# Substitutions in a nanobody designed against rubredoxin

The target, rubredoxin: MVKFCKKHDYSMEKWKCTLCDYVYDPAVGDPDGGIAPGTAFEDIPDGWVCPWCGASKDKFKKME

The starting nanobody (VHH, 124 residues): DVQLVESGGGLVQPGGSLRLSCAASGFTEYISYMSWFRQAPGKEREFIGAIEVSSGTTYYAVSEKGRFTISRDNSKNTLYLQMNSLRPEDTAVYYCAAYLNAALFPDSLPRMYWGQGTLVTVSS

Predicted complex (target, then binder):
Amino acid sequence: MVKFCKKHDYSMEKWKCTLCDYVYDPAVGDPDGGIAPGTAFEDIPDGWVCPWCGASKDKFKKME
Amino acid sequence: DVQLVESGGGLVQPGGSLRLSCAASGFTEYISYMSWFRQAPGKEREFIGAIEVSSGTTYYAVSEKGRFTISRDNSKNTLYLQMNSLRPEDTAVYYCAAYLNAALFPDSLPRMYWGQGTLVTVSS
């Protein structure tokens, strides 16, 4: 079903914590932090923090 | 609450080795990641590396030069940092951090916990 895959394709960009080297990969998510695989970074609740250093989402930068 | 206690810091000569420990207690079965950081005087806190508890997979800072090794003893809930070929620029307070599995735990508790740090001084 193209609609489901199309949305995930647009939002599958990785994001890097600027305070450490943790990379959020949407394909993996952070299941231990309550973020399922396939979750776009933009869809992560604002209360989520970097699993390695505790940085808030506003410390993350989109990777090219 | 999770308690993290670092130990093993001290004065060491350049070229020496030191093993730091971080003992975890309280809710230890819910810890999913543990990390090492350091902070030198007047500098920002610096990431050293992390371990994923379930897999034992270790990750190191891009700037890491292979002198440090992270390991964990699951039976003792203790994280280790083996530091070799120490240099004066390695002088810092070393911190342990732990990340709790939020999917299995009430949202009312903090997800990230930090130790108080242990001082490493590398000097001749």

The site lay mostly on the target's loops. Target P51, W52 and C53 formed a hydrophobic patch, surrounded by binder Y33, S35, F37, F47, A50, Y59 and M112. Beside it, an acidic loop carrying target D30, D32 and G33 met binder S32, Y99, N101 and A102.

Every structure and outcome here was computed, and nothing was measured. Numbering runs sequentially along each chain, without an antibody scheme, and residues belong to the binder unless marked as the target's. Each trial was built on and compared with the template, meaning the best design up to that point.

## Trial 1: S to F at position 35, A to Y at 50, N to H at 101

S35 in CDR1 hydrogen-bonded to the backbone of target W52, A50 in CDR2 lay against that tryptophan, and N101 in CDR3 touched target D32. Upon these substitutions, the complex was predicted to form far less readily.

No reliable pose emerged. Two aromatic rings may have crowded the space for target W52, though neither was tested alone.

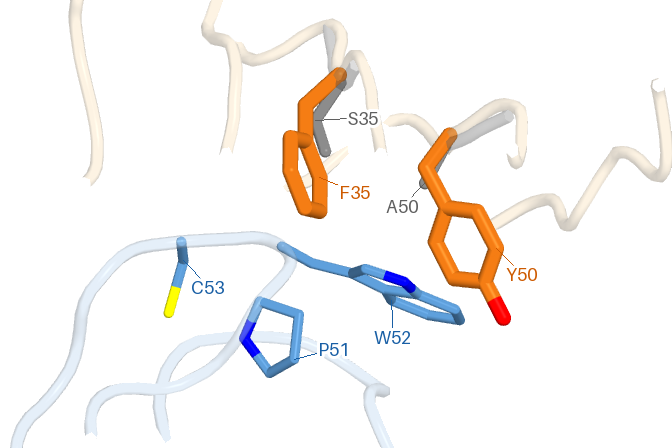
S to F at position 35 and A to Y at 50, laid onto the template's pose, with old side chains gray, new ones orange, and target P51, W52 and C53 blue. In every panel, a dashed line is a polar contact in that particular model; the description keeps to bonds found in a majority of the models.

## Trial 2: S to D at position 35

Here only the serine bonded to the backbone of target W52 changed. Aspartate was expected to leave affinity about intact, and the template stayed.

D35 rested against target W52 without the hydrogen bond, which suggests that the bond was replaceable.

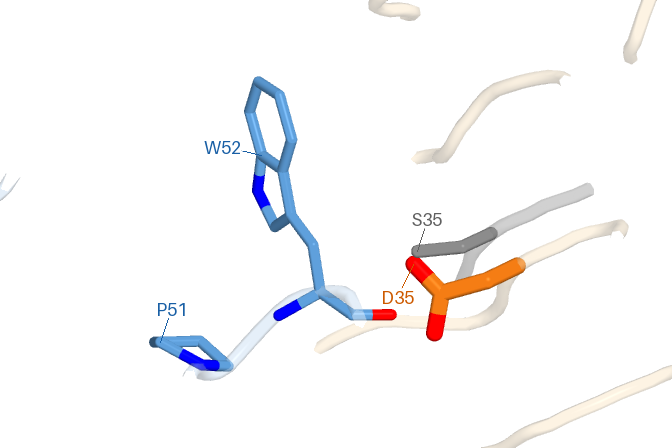
S to D at position 35, beside target P51 and W52.

## Trial 3: S to I at position 35, N to H at 101, R to T at 111

S35 bonded to target W52, N101 touched target D32, and R111 in CDR3 only grazed target V49. In the model, this variant looked like a far worse binder than the template.

It could not be placed with confidence. A bulky residue at 35 was a plausible cause, as in trial 1, but both variants also carried H101.

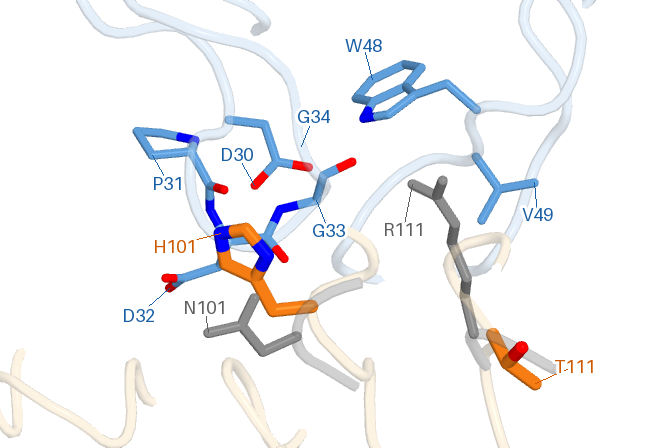
N to H at position 101 and R to T at 111, laid onto the template's pose near target D32 and V49.

## Trial 4: Y to R at position 99, N to L at 101, F to S at 105

In CDR3, Y99 hydrogen-bonded to target D30 and touched target G33 and P51. N101 met target D32, while F105 had no stable partner. The predicted effect was a tighter hold, and this variant became the template.

R99 formed a salt bridge with target D30, bonded to the backbone of target V49 and still touched target P51. L101 stayed against target D32, and S105 remained unengaged. P110 gained target W48, while M112 lost target P51. Pairing a positive charge with the acidic loop may have helped, but its share cannot be separated.

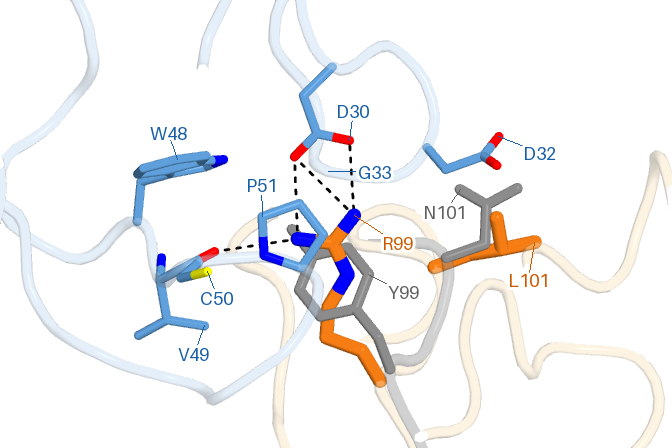
Y to R at position 99 and N to L at 101, with target D30, D32, V49 and P51.

## Trial 5: Y to E at position 33, Y to V at 59, R to L at 99

Y33 in CDR1 covered target P51 and W52, Y59 in CDR2 flanked target W52, and R99 paired with target D30. From what the model said, these substitutions likely diminished binding greatly.

There was no dependable pose to inspect. Removing two rings from the hydrophobic patch along with the salt bridge was probably too much at once.

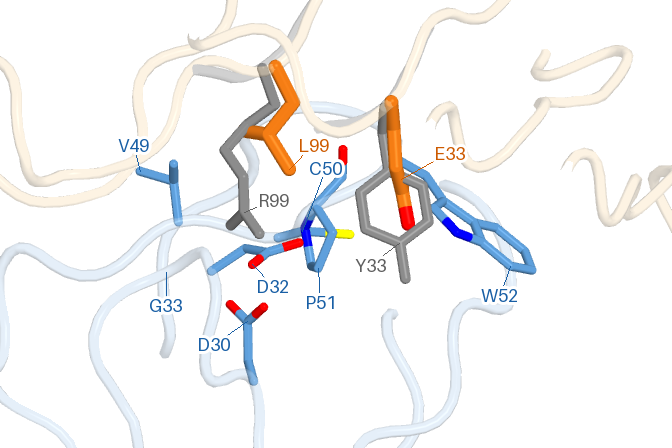
R to L at position 99 and Y to E at 33, laid onto the template's pose near target D30, P51 and W52.

## Trial 6: Y to L at position 59

Y59 lay against target W52. Upon the change to leucine, the modelled complex formed less readily.

L59 still touched the tryptophan, so hydrophobic contact alone seemed insufficient. A broad, flat ring may fit it better than a branched chain.

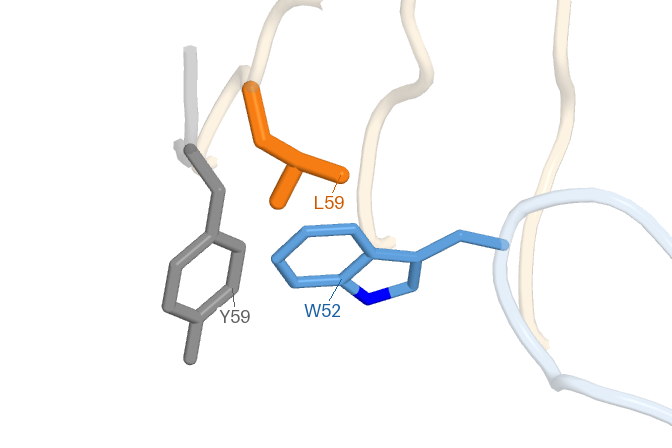
Y to L at position 59, beside target W52.

## Trial 7: Y to R at position 59

The same tyrosine beside target W52 became arginine. This substitution was expected to lower affinity.

R59 also kept the contact. Since both leucine and a flexible cation fell short, the position likely preferred tyrosine's rigid aromatic surface.

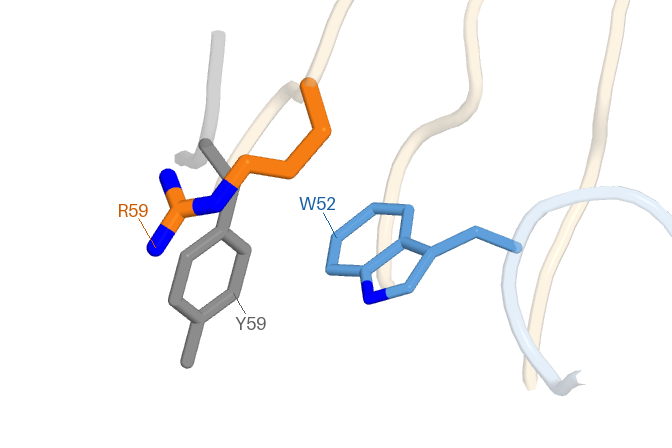
Y to R at position 59, beside target W52.

## Trial 8: Y to T at position 33

Y33 touched target P51 and W52. The threonine variant looked like neither a better nor a worse binder in the prediction, and it was not kept.

T33 preserved both contacts, so a ring appeared unnecessary here. E52 also no longer sat near the like charge of target D32, with no net benefit.

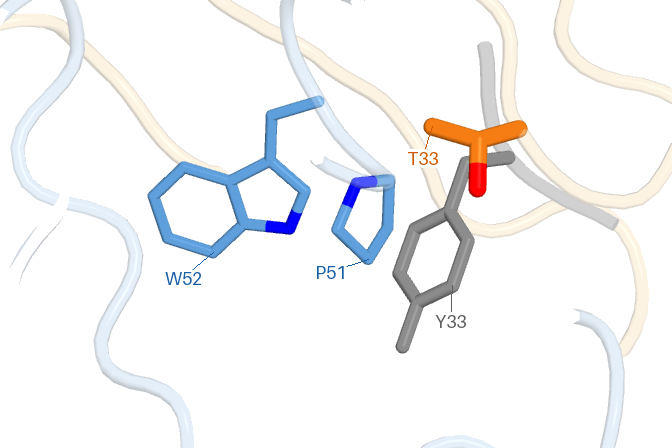
Y to T at position 33, with target P51 and W52.

## Trial 9: Y to M at position 33, L to K at 101, M to L at 112

Y33 met target P51 and W52, L101 met target D32, and M112 in CDR3 stretched across target W52, C53 and G54. The computed effect was a looser hold.

M33 lost target P51, L112 lost target W52, and K101 touched target D32 without forming a salt bridge. Thinner coverage of the hydrophobic patch was a likely reason.

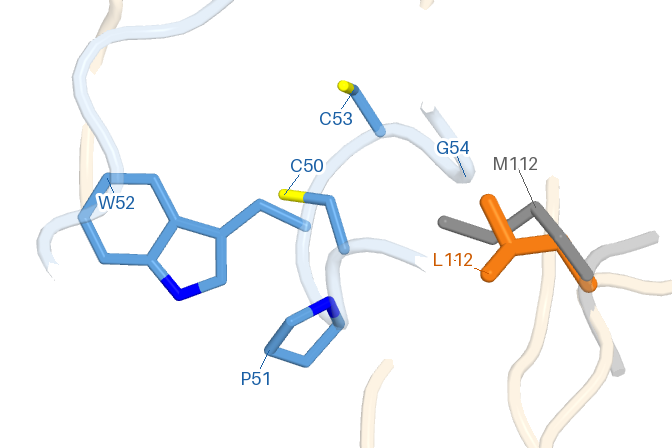
M to L at position 112, with target W52, C53 and G54.

## Trial 10: L to Y at position 101

L101 rested on target D32. According to the model, tyrosine likely enhanced binding, and it was carried into the template.

Y101 touched the same aspartate, and R99 added packing against target V49. A ring with a polar tip may suit this acidic loop better than leucine does, and may have helped seat the neighbouring part of CDR3.

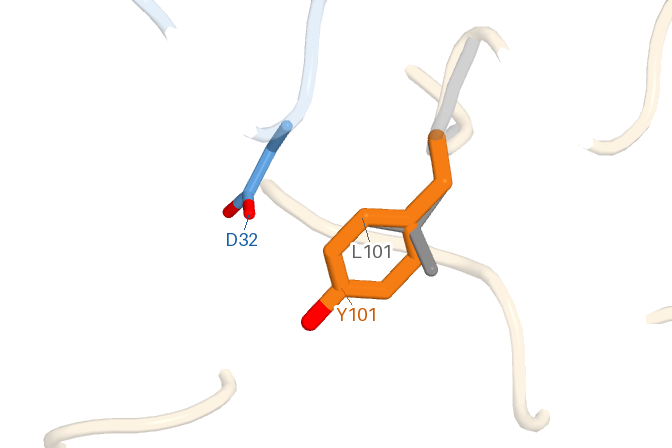
L to Y at position 101, beside target D32.

## Trial 11: Y to I at position 33, Y to L at 101, P to A at 110

Y33 touched target P51 and W52, Y101 touched target D32, and P110 in CDR3 sat against target G33, W48 and V49. With these substitutions, the complex was predicted to form much less readily.

I33 kept only target P51, and L101 stayed on target D32. A110 gained a backbone hydrogen bond with target G33 but lost target W48 and V49. Framework V62 also lost its bond to target D21. Reduced packing probably compounded the reversal of trial 10.

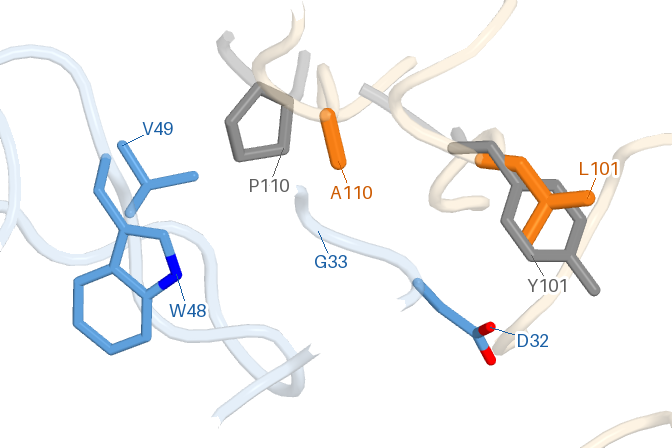
P to A at position 110 and Y to L at 101, with target D32, G33, W48 and V49.

## Trial 12: E to F at position 29, E to K at 52, Y to P at 101

E29 in CDR1 had no lasting contact, E52 in CDR2 sat near the like charge of target D32, and Y101 touched that aspartate. Together the substitutions were expected to leave affinity about the same, so the template stood.

K52 formed a salt bridge with target D32, P101 touched it too, and F29 found no partner. The better charge pairing may have been offset by losing the tyrosine.

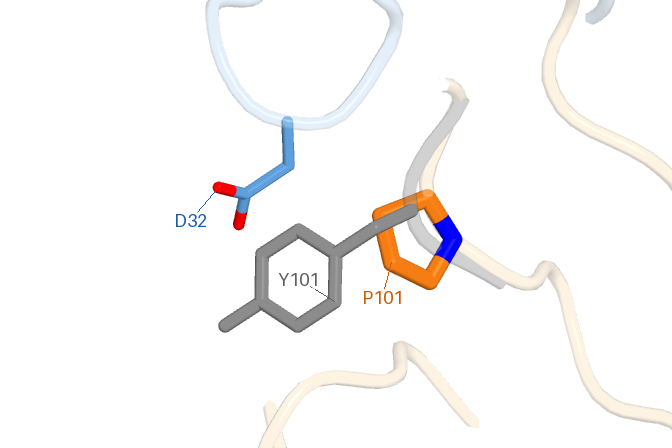
Y to P at position 101, beside target D32.

## Trial 13: S to T at position 35, A to E at 50, L to Y at 109

S35 and A50 bordered target W52, while L109 in CDR3 lay on target P45 and G47. As modelled, this variant looked like a far worse binder than the template.

T35 kept the backbone bond, and both it and E50 touched target W52. Y109 lost target P45, and R99 stopped packing against target V49. Pressing a carboxylate against the tryptophan may have been costly, though that substitution was not isolated.

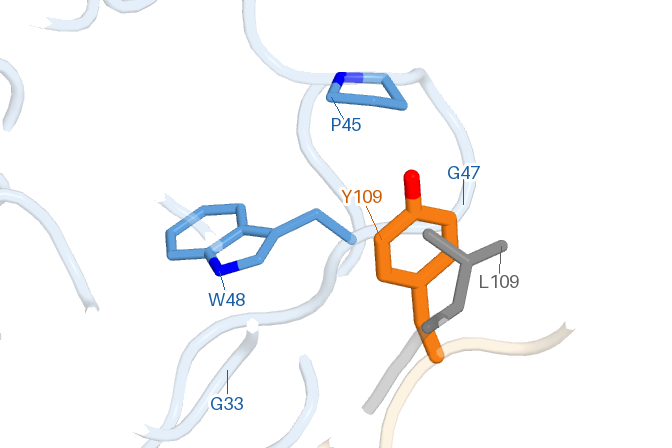
L to Y at position 109, with target P45, G47 and W48.

## Trial 14: Y to F at position 59, R to N at 99, L to M at 109

Y59 flanked target W52, R99 linked target D30, V49 and P51, and L109 touched target P45 and G47. The predicted effect was a far looser hold.

F59 retained its contact. N99 touched target P51 and bonded to its backbone, but the salt bridge was gone. M109 disengaged, and P110 lost target G33, W48 and V49. The losses pointed to a poorly seated CDR3.

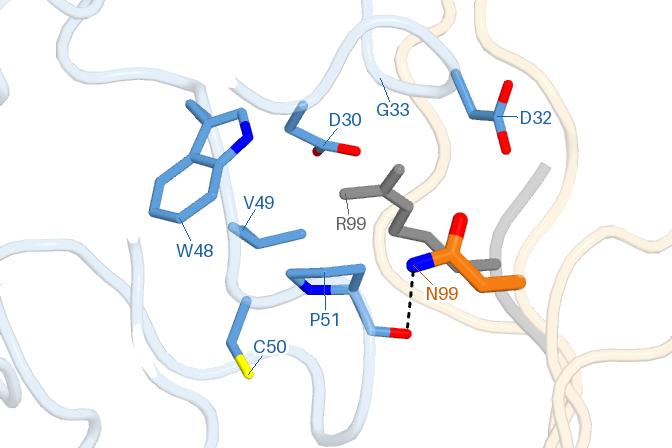
R to N at position 99, with target D30, V49 and P51.

## Trial 15: R to Y at position 99

R99 paired with target D30, bonded to the backbone of target V49 and touched target V49 and P51. Going by the model, restoring tyrosine likely diminished binding sharply.

Y99 hydrogen-bonded to target D30 and W48 and touched target G33 and P51, while M112 regained target P51. These contacts apparently did not repay the loss of the salt bridge and of target V49, which neither Y99 nor P110 now held.

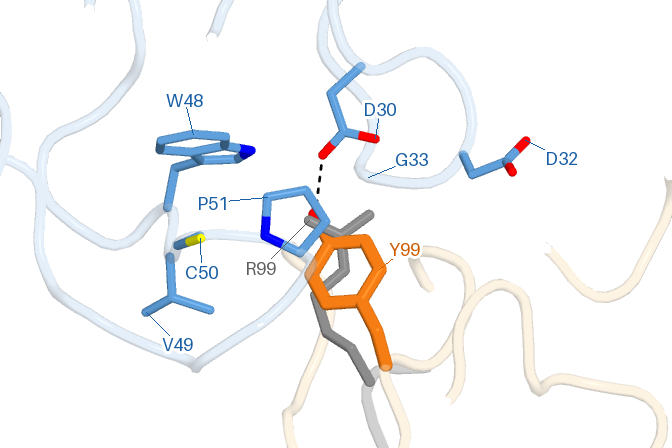
R to Y at position 99, with target D30, W48, V49 and P51.

## Trial 16: M to R at position 112

In this template, M112 lay on target C53 and G54. Upon the change to arginine, the computed complex formed far less readily.

R112 kept only target G54, R99 lost target V49, and P110 lost target W48. F47 picked up target C53 and L109 picked up target W48, evidently without compensating. A charge probably suited this nonpolar spot poorly and unsettled CDR3.

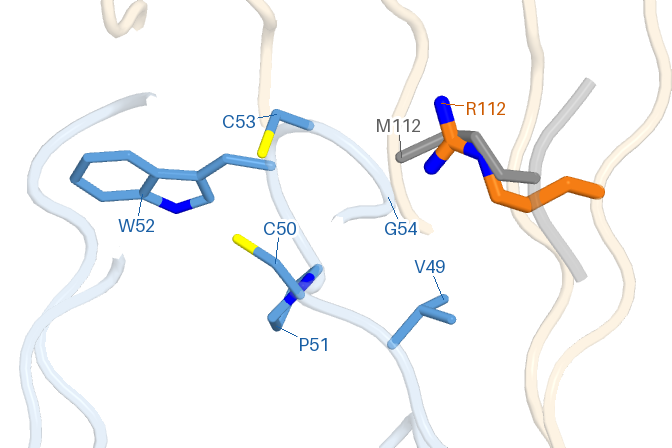
M to R at position 112, with target V49, C53 and G54.

## Trial 17: R to Y at position 99, S to F at 105, S to G at 108

R99 held target D30, V49 and P51, whereas neither CDR3 serine made a consistent contact. The combination was expected to raise affinity, and it became the template.

Y99 hydrogen-bonded to target D30, W48 and the V49 backbone, and packed against target D30, G33, V49, C50 and P51. S32 gained a bond to target D32 and E52 no longer sat near that charge, although P110 lost target V49.

F105 and G108 made no stable contacts, yet they alone separated this variant from trial 15. One or both probably reshaped the loop, perhaps through glycine's backbone freedom, letting the tyrosine reach target V49.

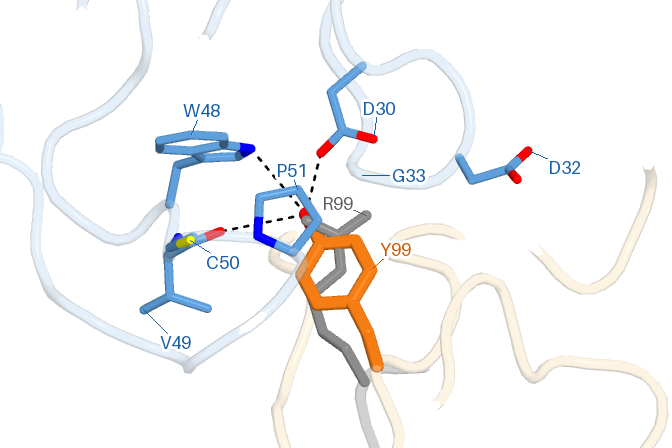
R to Y at position 99, with target D30, G33, W48, V49, C50 and P51.

## Trial 18: S to R at position 32, S to T at 35, Y to Q at 101

S32 in CDR1 hydrogen-bonded to target D32, Y101 touched the same residue, and S35 bonded to target W52. In the prediction, this variant looked like neither a better nor a worse binder, and the template stayed.

R32 formed a salt bridge with target D32, and Q101 kept its contact. T35 retained its bond and added packing on target W52, but Y99 lost its bond to target V49. Gains and losses may have cancelled.

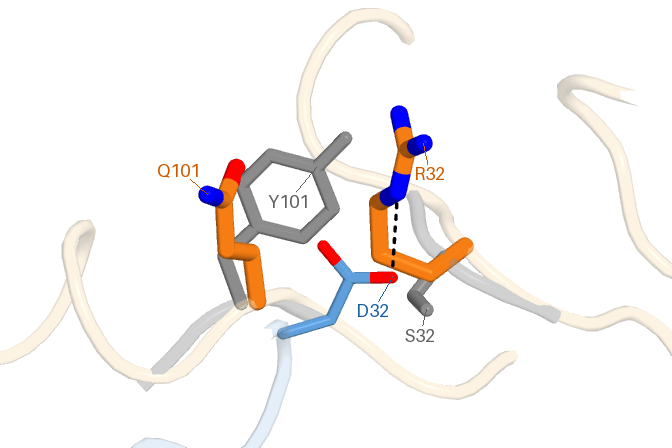
S to R at position 32 and Y to Q at 101, beside target D32.

## The best design and what the target wants

The variant from trial 17 ranked best overall: DVQLVESGGGLVQPGGSLRLSCAASGFTEYISYMSWFRQAPGKEREFIGAIEVSSGTTYYAVSEKGRFTISRDNSKNTLYLQMNSLRPEDTAVYYCAAYLYAALFPDGLPRMYWGQGTLVTVSS

It had a confidently modelled interface and was predicted to bind far better than the start. Its only net changes were N to Y at position 101 and S to G at position 108.

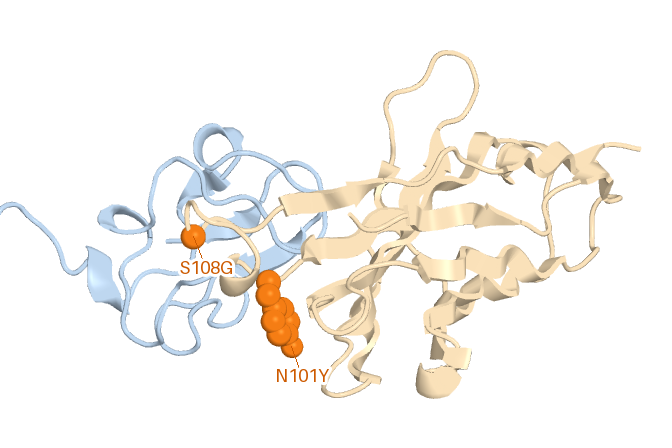
The final complex, with the target pale blue, the binder pale orange, and side chains that differ from the start as orange spheres.

The predictions favored a largely nonpolar enclosure for target P51, W52 and C53, built from Y33, Y59, M112 and the untested framework residues F37 and F47. Tyrosine beat leucine and arginine at 59, and methionine far outranked arginine at 112, whereas 33 tolerated threonine. Small residues seemed safest at 35 and 50. Bulk there, or glutamate at 50, appeared only in much poorer variants, though always alongside other substitutions.

At the acidic loop, the predictions favored tyrosine at 101 against target D32, which also hydrogen-bonded to S32 and the backbone of A102. Variants adding a salt bridge to that aspartate while giving up Y101 gained nothing overall.

Position 99 did best with a long polar side chain reaching both target D30 and the backbone of target V49, with L109 and P110 resting near target G47 and W48. Arginine made that link, while tyrosine made it only with F105 and G108 present. The predictions therefore favored choosing residue 99 together with its loop, and avoiding substitutions that pull CDR3 off the target.